# Reading an Antibody Interface Around a Tryptophan

A tryptophan on a helical surface, with tyrosine, phenylalanine and leucine close by, gives this binding site its character. It belongs to a DUF1353 domain-containing protein from Lentisphaerota, and the binder is an antibody heavy-chain and light-chain pair. Everything said here about structure and binding comes from computational prediction, not from measurement.

Target sequence: MKIDVHKEDDRGNVYTLLEPLEYMGLTIPAGFESDGASVPRFFWQLVFPPGDSKALHAAFVHDYIYRTHPAGWTRADADKAFRELLIAGGIPARRANLAYYGVRWFGGGSWKEGKK

Starting binder, the first reference: VH: EVQLVESGGGLVQPGGSLRLSCAASEFISDEQAFSWVRQAPGKGLEWVSVILSESFSFYADSVKGRFTISRDSSKNTLYLQMNSLRAEDTAVYYCARHEPPFYLAYWGQGTLVTVSS VL: DIQMTQPPSPLFASVGDRVTITCRASQSISSYLAWYQQKPGKAPKLLIYKASNLQSGVPSRFSGSGSETEFTLTISSLQPDDFATYYCQQHLTFVLTFGQGTKVEIK

Residues are numbered sequentially along each chain, not by an antibody scheme. The tryptophan is the target's Trp105. In the starting model, heavy-chain Ala33, His98, Pro100 and Phe102 pack against it, as does light-chain Phe94. Each mutant below is compared with the best design so far.

## Around Trp105

Would the mutant with heavy-chain H98F/P101N and light-chain L92I bind the target better or worse than the reference? Much worse, by prediction, so the reference stands. In the reference, CDR3 residues His98 and Pro101 pack on the target's Trp105 and Phe106, while light-chain Leu92 covers Phe42. The mutant gives no dependable placement for their replacements. Polar asparagine may suit Phe106 poorly, but the three mutations can't be separated.

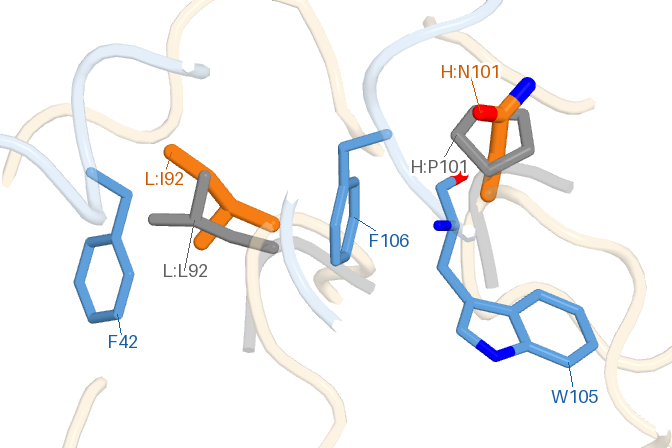
Heavy-chain P101N and light-chain L92I near the target's Phe42, Trp105 and Phe106, laid onto the earlier design's pose, with old side chains gray, new ones orange and target residues blue. In every panel, a dashed line is a polar contact in that particular model; the text goes by what most predictions agree on, which may be fewer bonds.

If we swap in heavy-chain E31M/L52I/H98K, does the binder hold onto the target any differently? Yes, it is predicted to lose its hold badly, and the reference is kept. Glu31 in CDR1 only grazes Trp105, Leu52 in CDR2 packs on Tyr101, and His98 lies on Trp105. With all three changed, the model can't settle the interface. One likely cost is trading the histidine ring for a flexible, charged lysine.

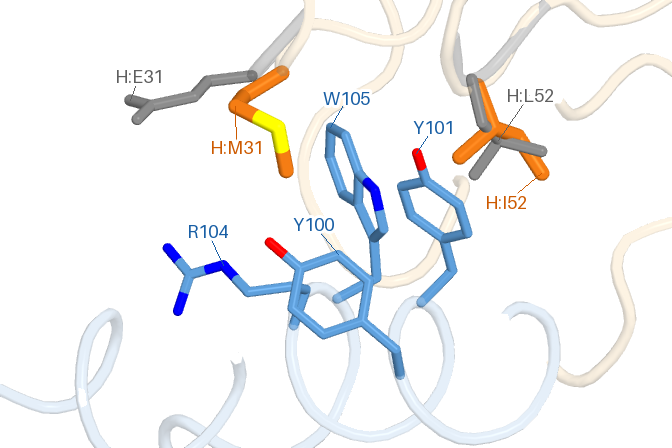
Heavy-chain E31M and L52I near the target's Tyr100, Tyr101, Arg104 and Trp105, laid onto the earlier design's pose.

Is heavy-chain S53I with light-chain F94L a neutral change as far as binding goes? No, it is predicted to be strongly detrimental, and neither mutation is carried forward. Ser53 in CDR2 hydrogen-bonds to the target's Tyr101. Phe94, in the light-chain CDR3, touches Phe43, Leu98, Tyr101, Trp105 and Phe106. No reliable contacts can be read for the mutant. Isoleucine's side chain cannot hydrogen-bond, which may contribute, as may the lost aromatic ring.

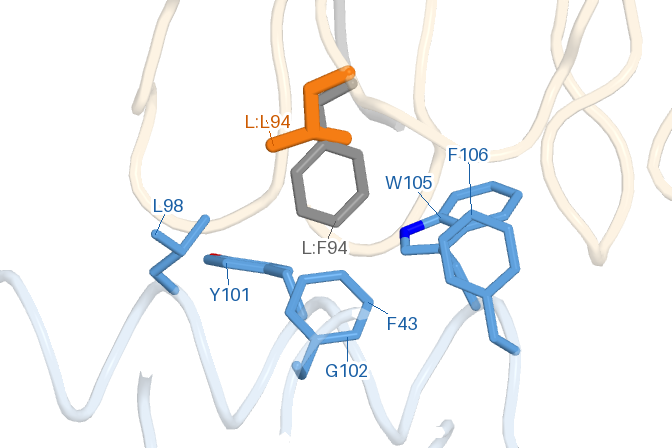
Light-chain F94L near the target's Phe43, Leu98, Tyr101, Gly102, Trp105 and Phe106, laid onto the earlier design's pose.

Is heavy-chain E31V/H98Y an upgrade? No, the prediction is a steep downgrade, and the reference remains. Glu31 has little contact to lose, whereas His98 packs directly on Trp105. The mutant's pose is too uncertain to show what Val31 or Tyr98 would do. Tyrosine is bulkier than histidine and may not fit the same space, though the paired mutations leave this unproven.

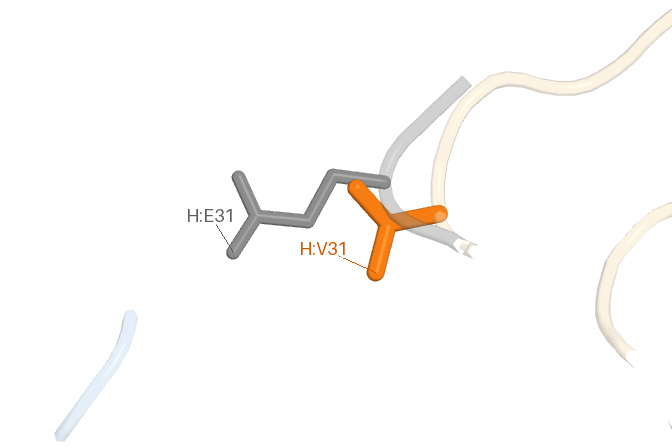
Heavy-chain E31V laid onto the earlier design's pose, with no target residue close enough to be drawn.

## The Tyr101 and Leu98 patch

Does heavy-chain S53T/F56V with light-chain F94Y leave binding unchanged? No, predicted binding goes down sharply, and the reference is retained. Heavy-chain Phe56 in CDR2 packs on the target's Asn97, Leu98 and Tyr101, beside the Ser53 hydrogen bond and the broad Phe94 contact. The mutant offers no trustworthy replacement for any of these. Valine is much smaller than phenylalanine and probably covers less of the patch, but the blame may be shared.

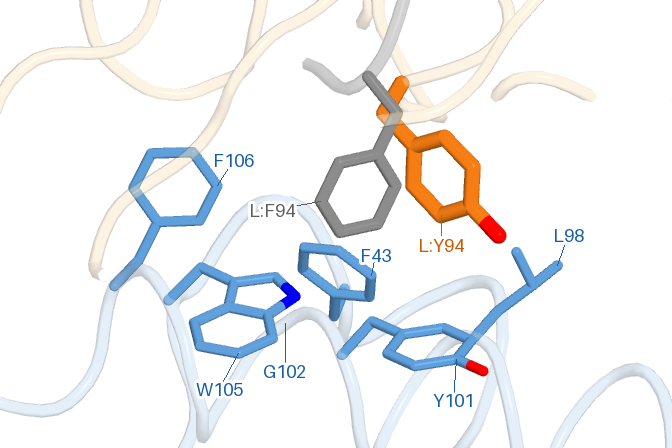
Light-chain F94Y near the target's Phe43, Leu98, Tyr101, Gly102, Trp105 and Phe106.

Is the heavy-chain S53L/F56I mutant predicted to strengthen or weaken binding to the target? To weaken it, by a wide margin, so the reference does not move. Both mutations fall in CDR2, where Ser53 bonds to Tyr101 and Phe56 spreads over Asn97, Leu98 and Tyr101. The new interface is unresolved. Both replacements are greasy, yet neither offers a hydroxyl or a ring, a plausible reason for the loss.

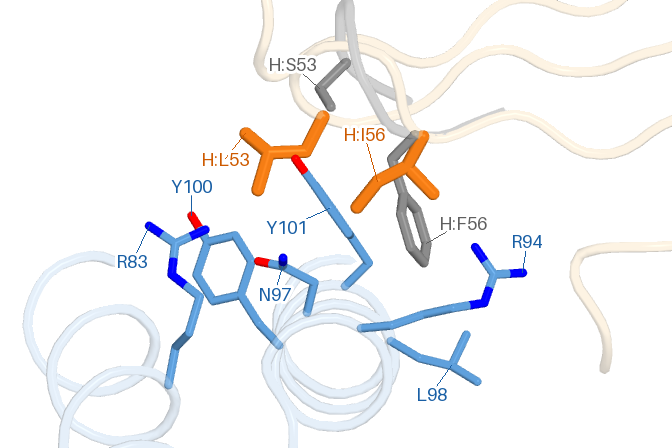
Heavy-chain F56I and S53L near the target's Arg83, Arg94, Asn97, Leu98, Tyr100 and Tyr101, laid onto the earlier design's pose.

## The light-chain side

Would the light-chain Y32L/L92A mutant bind the target better or worse than the reference? Better, the model predicts, and both mutations are carried forward. Position 32, in CDR1, packs on the target's Phe106 before and after. Position 92, in CDR3, likewise stays on Phe42. Since these contacts persist, they don't explain the gain. Smaller side chains may relieve crowding, but that is only an inference, and the pair can't be split.

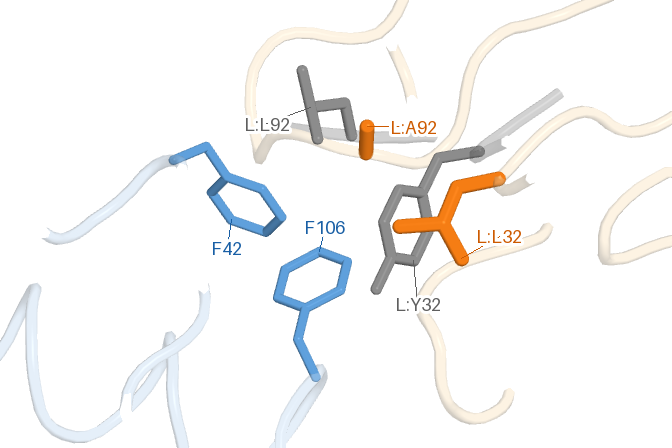
Light-chain L92A and Y32L near the target's Phe42 and Phe106.

If we swap in heavy-chain L52M/F56P with light-chain F94M, does the binder hold on any differently? Yes, it is expected to lose much of its hold, and the mutant is set aside. In the new reference, Leu52 reaches both Tyr101 and Trp105, Phe56 also meets Arg94, and light-chain Phe94 also meets Gly102. None of these contacts can be confirmed in the mutant. Losing two aromatic rings at once is a reasonable suspect.

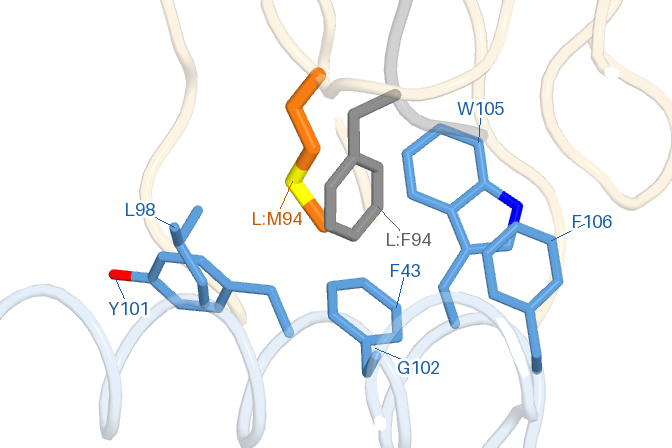
Light-chain F94M near the target's Phe43, Leu98, Tyr101, Gly102, Trp105 and Phe106.

Is heavy-chain L52Q with light-chain F94V a neutral change? No, it is predicted to be severely detrimental, and the reference holds. Leu52 packs on the target's Tyr101 and Trp105, and Phe94 spans the neighboring aromatic surface. The mutant's arrangement stays undefined. Valine is probably too small to replace phenylalanine's coverage, although polar Gln52 may also cost something.

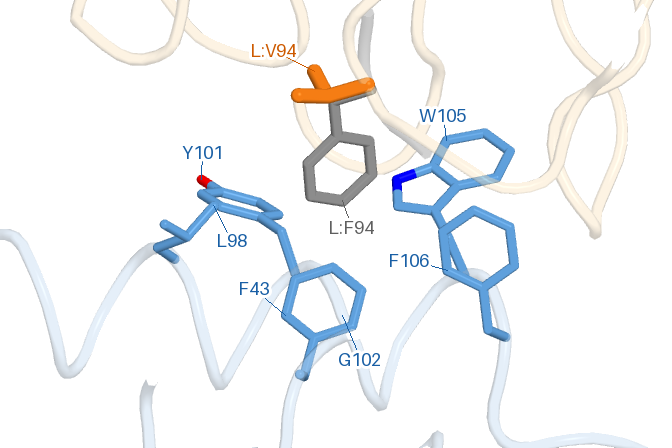
Light-chain F94V near the target's Phe43, Leu98, Tyr101, Gly102, Trp105 and Phe106, laid onto the earlier design's pose.

## Across Asn97 and Tyr101

Is heavy-chain F56Y with light-chain T93N an upgrade? Yes, a predicted upgrade, and the mutant becomes the reference. Tyr56 keeps Phe56's packing on the target's Arg94, Asn97, Leu98 and Tyr101, and adds a hydrogen bond to Asn97. Asn93 merely brushes Phe42 and Phe106. Some packing by Leu52 and light-chain Phe94 is lost. The new polar contact may outweigh that, though Asn93's share is unknown.

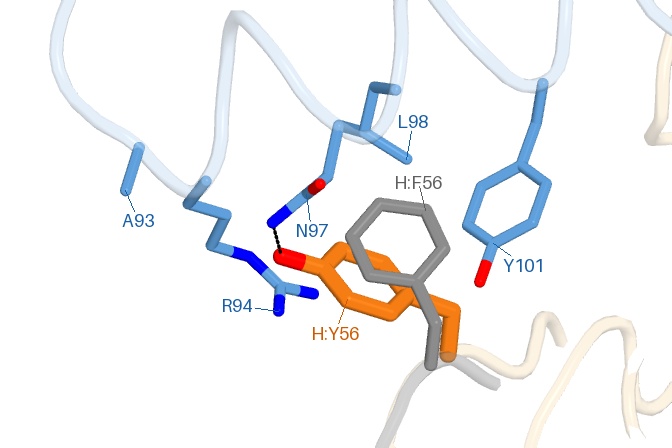
Heavy-chain F56Y near the target's Ala93, Arg94, Asn97, Leu98 and Tyr101.

Does heavy-chain L52F with light-chain L32Y leave binding unchanged? No, predicted binding goes down a great deal, and the reference stays. Yet Phe52 packs on both Tyr101 and Trp105, where Leu52 reaches only Tyr101. Tyr32 packs on Phe106, which Leu32 now only skims, and heavy-chain Glu31 gains a salt bridge with the target's Arg104. Ser53's hydrogen bond to Tyr101 and Tyr56's packing on Arg94 disappear. These contacts do not clearly explain so large a drop.

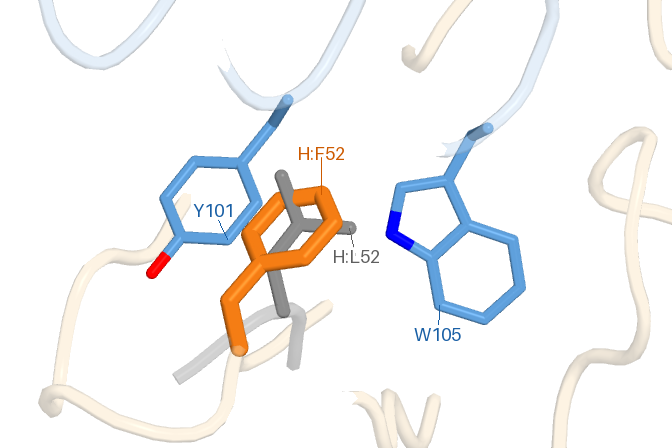
Heavy-chain L52F near the target's Tyr101 and Trp105.

Is the mutant with heavy-chain P100A and light-chain I29V/F94V predicted to strengthen or weaken binding? To weaken it, heavily, so nothing is carried forward. Pro100 packs on the target's Trp105, Ile29 skirts Phe42, and Phe94 covers Phe43, Tyr101, Trp105 and Phe106. The model has no firm pose for the mutant. All three side chains shrink, which may leave the aromatic surface poorly covered.

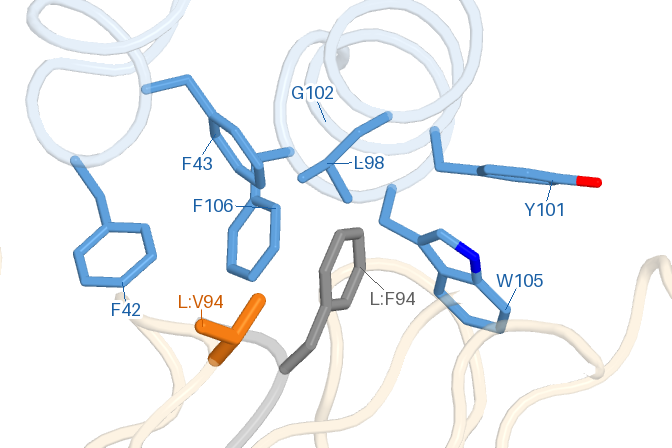
Light-chain F94V near the target's Phe42, Phe43, Leu98, Tyr101, Gly102, Trp105 and Phe106.

## Heavy-chain Pro100 and its surroundings

Would the heavy-chain F58L/P100E mutant bind better or worse than the reference? Neither; it is predicted to be about the same, and the reference is unchanged. Glu100 keeps the packing on Trp105 and adds a salt bridge with the target's Arg75 and a hydrogen bond to the backbone of Gly108. Meanwhile, Leu58 loses Phe58's steady contact with Leu98, and Tyr56 loses its hydrogen bond to Asn97. Gains and losses may roughly cancel.

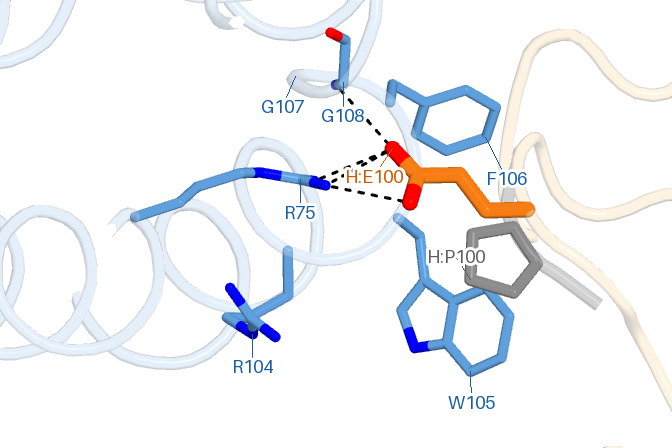
Heavy-chain P100E near the target's Arg75, Arg104, Trp105, Phe106, Gly107 and Gly108.

If we swap in light-chain S28G/F94I, does the binder hold onto the target any differently? Yes, it is predicted to lose hold markedly, and the reference survives. Gly28 only skims the target's Arg41 and Phe42, much as Ser28 skims Phe42. Ile94, however, merely grazes Phe106, while Phe94 packs on Phe43, Tyr101, Trp105 and Phe106. The smaller, non-aromatic side chain probably explains that lost coverage.

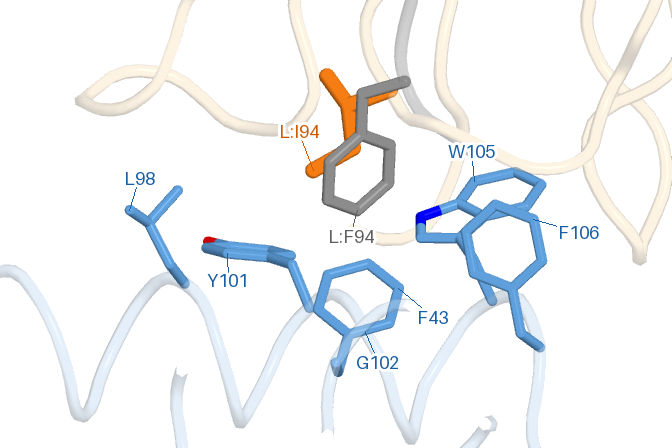
Light-chain F94I near the target's Phe43, Leu98, Tyr101, Gly102, Trp105 and Phe106.

Is heavy-chain L52F/F58L/P100E a neutral change? No, it is predicted to be beneficial, and all three mutations enter the reference. Phe52 packs on Tyr101 and Trp105, and Leu58 retains contact with Leu98. Glu100 pairs with Arg75, packs on Trp105 and hydrogen-bonds to the backbones of Gly107 and Gly108. Glu54 gains a salt bridge with Arg83. Ser53 now reaches Tyr101 through its own backbone, while Tyr56 loses its hydrogen bond to Asn97. The F58L/P100E pair alone is neutral, so adding Phe52 makes the difference here, perhaps through its larger aromatic surface.

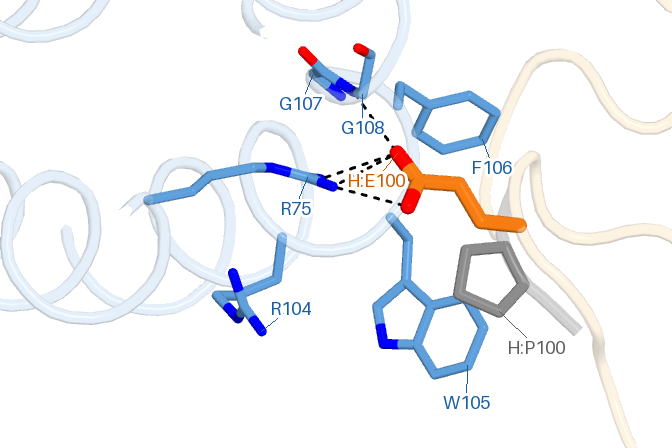
Heavy-chain P100E, in the mutant that also carries L52F and F58L, near the target's Arg75, Arg104, Trp105, Phe106, Gly107 and Gly108.

## From Glu54 to the CDR1 loops

Is heavy-chain E54R with light-chain S28D an upgrade? No, the prediction is a major downgrade, and the reference stays put. Glu54 in CDR2 forms a salt bridge with the target's Arg83, while light-chain Ser28 barely meets Phe42. The mutant's interface cannot be read with confidence. Placing arginine near Arg83 sets like charges together, a probable cost, though Asp28 is not cleared.

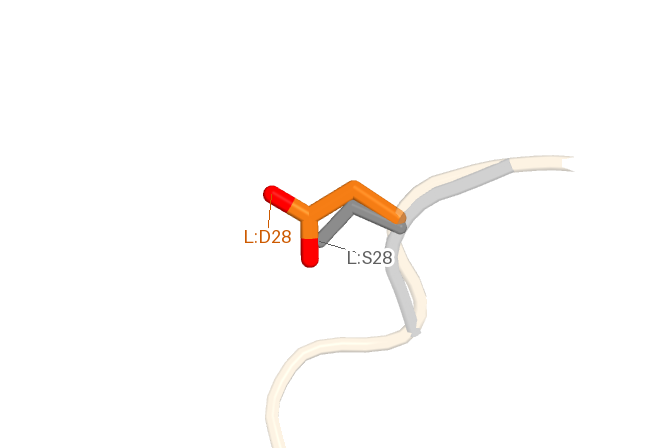
Light-chain S28D laid onto the earlier design's pose, with no target residue close enough to be drawn.

Does heavy-chain A33D with light-chain I29D/L32K leave binding unchanged? No, predicted binding falls steeply, and the reference is kept. Ala33 packs on the target's Trp105, Leu32 packs on Phe106, and Ile29 lies at the edge of Phe42. No clear contacts emerge for the replacements. All three put charge beside aromatic side chains, which is likely unfavorable, but their separate effects are unknown.

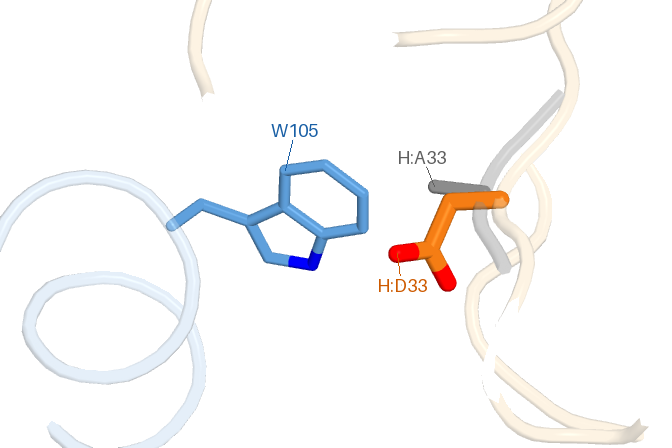
Heavy-chain A33D near the target's Trp105, laid onto the earlier design's pose.

The overall best is therefore the mutant that brought in heavy-chain L52F/F58L/P100E on top of the earlier gains. It is predicted to bind far better than the starting design.

Final binder: VH: EVQLVESGGGLVQPGGSLRLSCAASEFISDEQAFSWVRQAPGKGLEWVSVIFSESYSLYADSVKGRFTISRDSSKNTLYLQMNSLRAEDTAVYYCARHEEPFYLAYWGQGTLVTVSS VL: DIQMTQPPSPLFASVGDRVTITCRASQSISSLLAWYQQKPGKAPKLLIYKASNLQSGVPSRFSGSGSETEFTLTISSLQPDDFATYYCQQHANFVLTFGQGTKVEIK

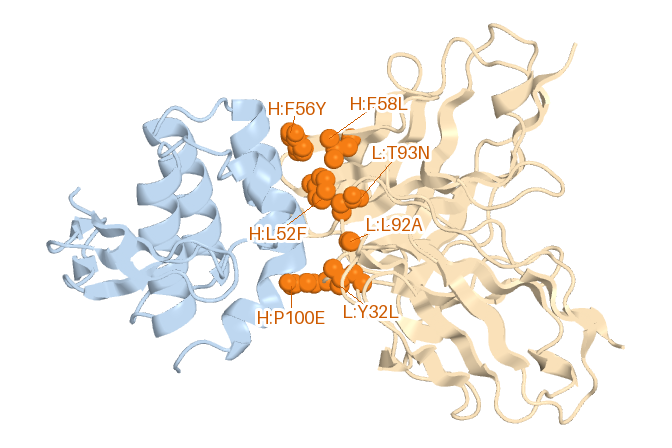
The whole final complex, with the target pale blue, the binder pale orange, and the side chains that differ from the start shown as orange spheres.

## What this target wants from a binder

The predictions favor broad aromatic and hydrophobic coverage of Trp105, Phe106, Tyr101 and Leu98, with charge kept for the arginines at the rim.

Light-chain position 94 is the most consistent case. Phenylalanine stays, while leucine, tyrosine, methionine, valine and isoleucine all appear in much weaker mutants, though always alongside other mutations. Heavy-chain position 56 favors a large ring, with tyrosine able to reach Asn97 as well. Position 52 favors phenylalanine in the final setting, but the failure of L52F beside light-chain Tyr32 shows that context matters.

Around Trp105, keep heavy-chain Ala33 small and His98 as it is; phenylalanine, tyrosine and lysine at 98 all came in failing combinations. Pro101 and Phe102 complete the packing, although Phe102 was never varied. Serine at 53 is the safest choice. Acidic residues suit positions 54 and 100, facing Arg83 and Arg75. On the light chain, compact Leu32 and Ala92 are favored as a pair.

Avoid shrinking the central rings, placing charge against the aromatic surface, or setting a positive side chain near Arg83. Most of these lessons come from combined mutations, so they are best treated as leads to test one at a time.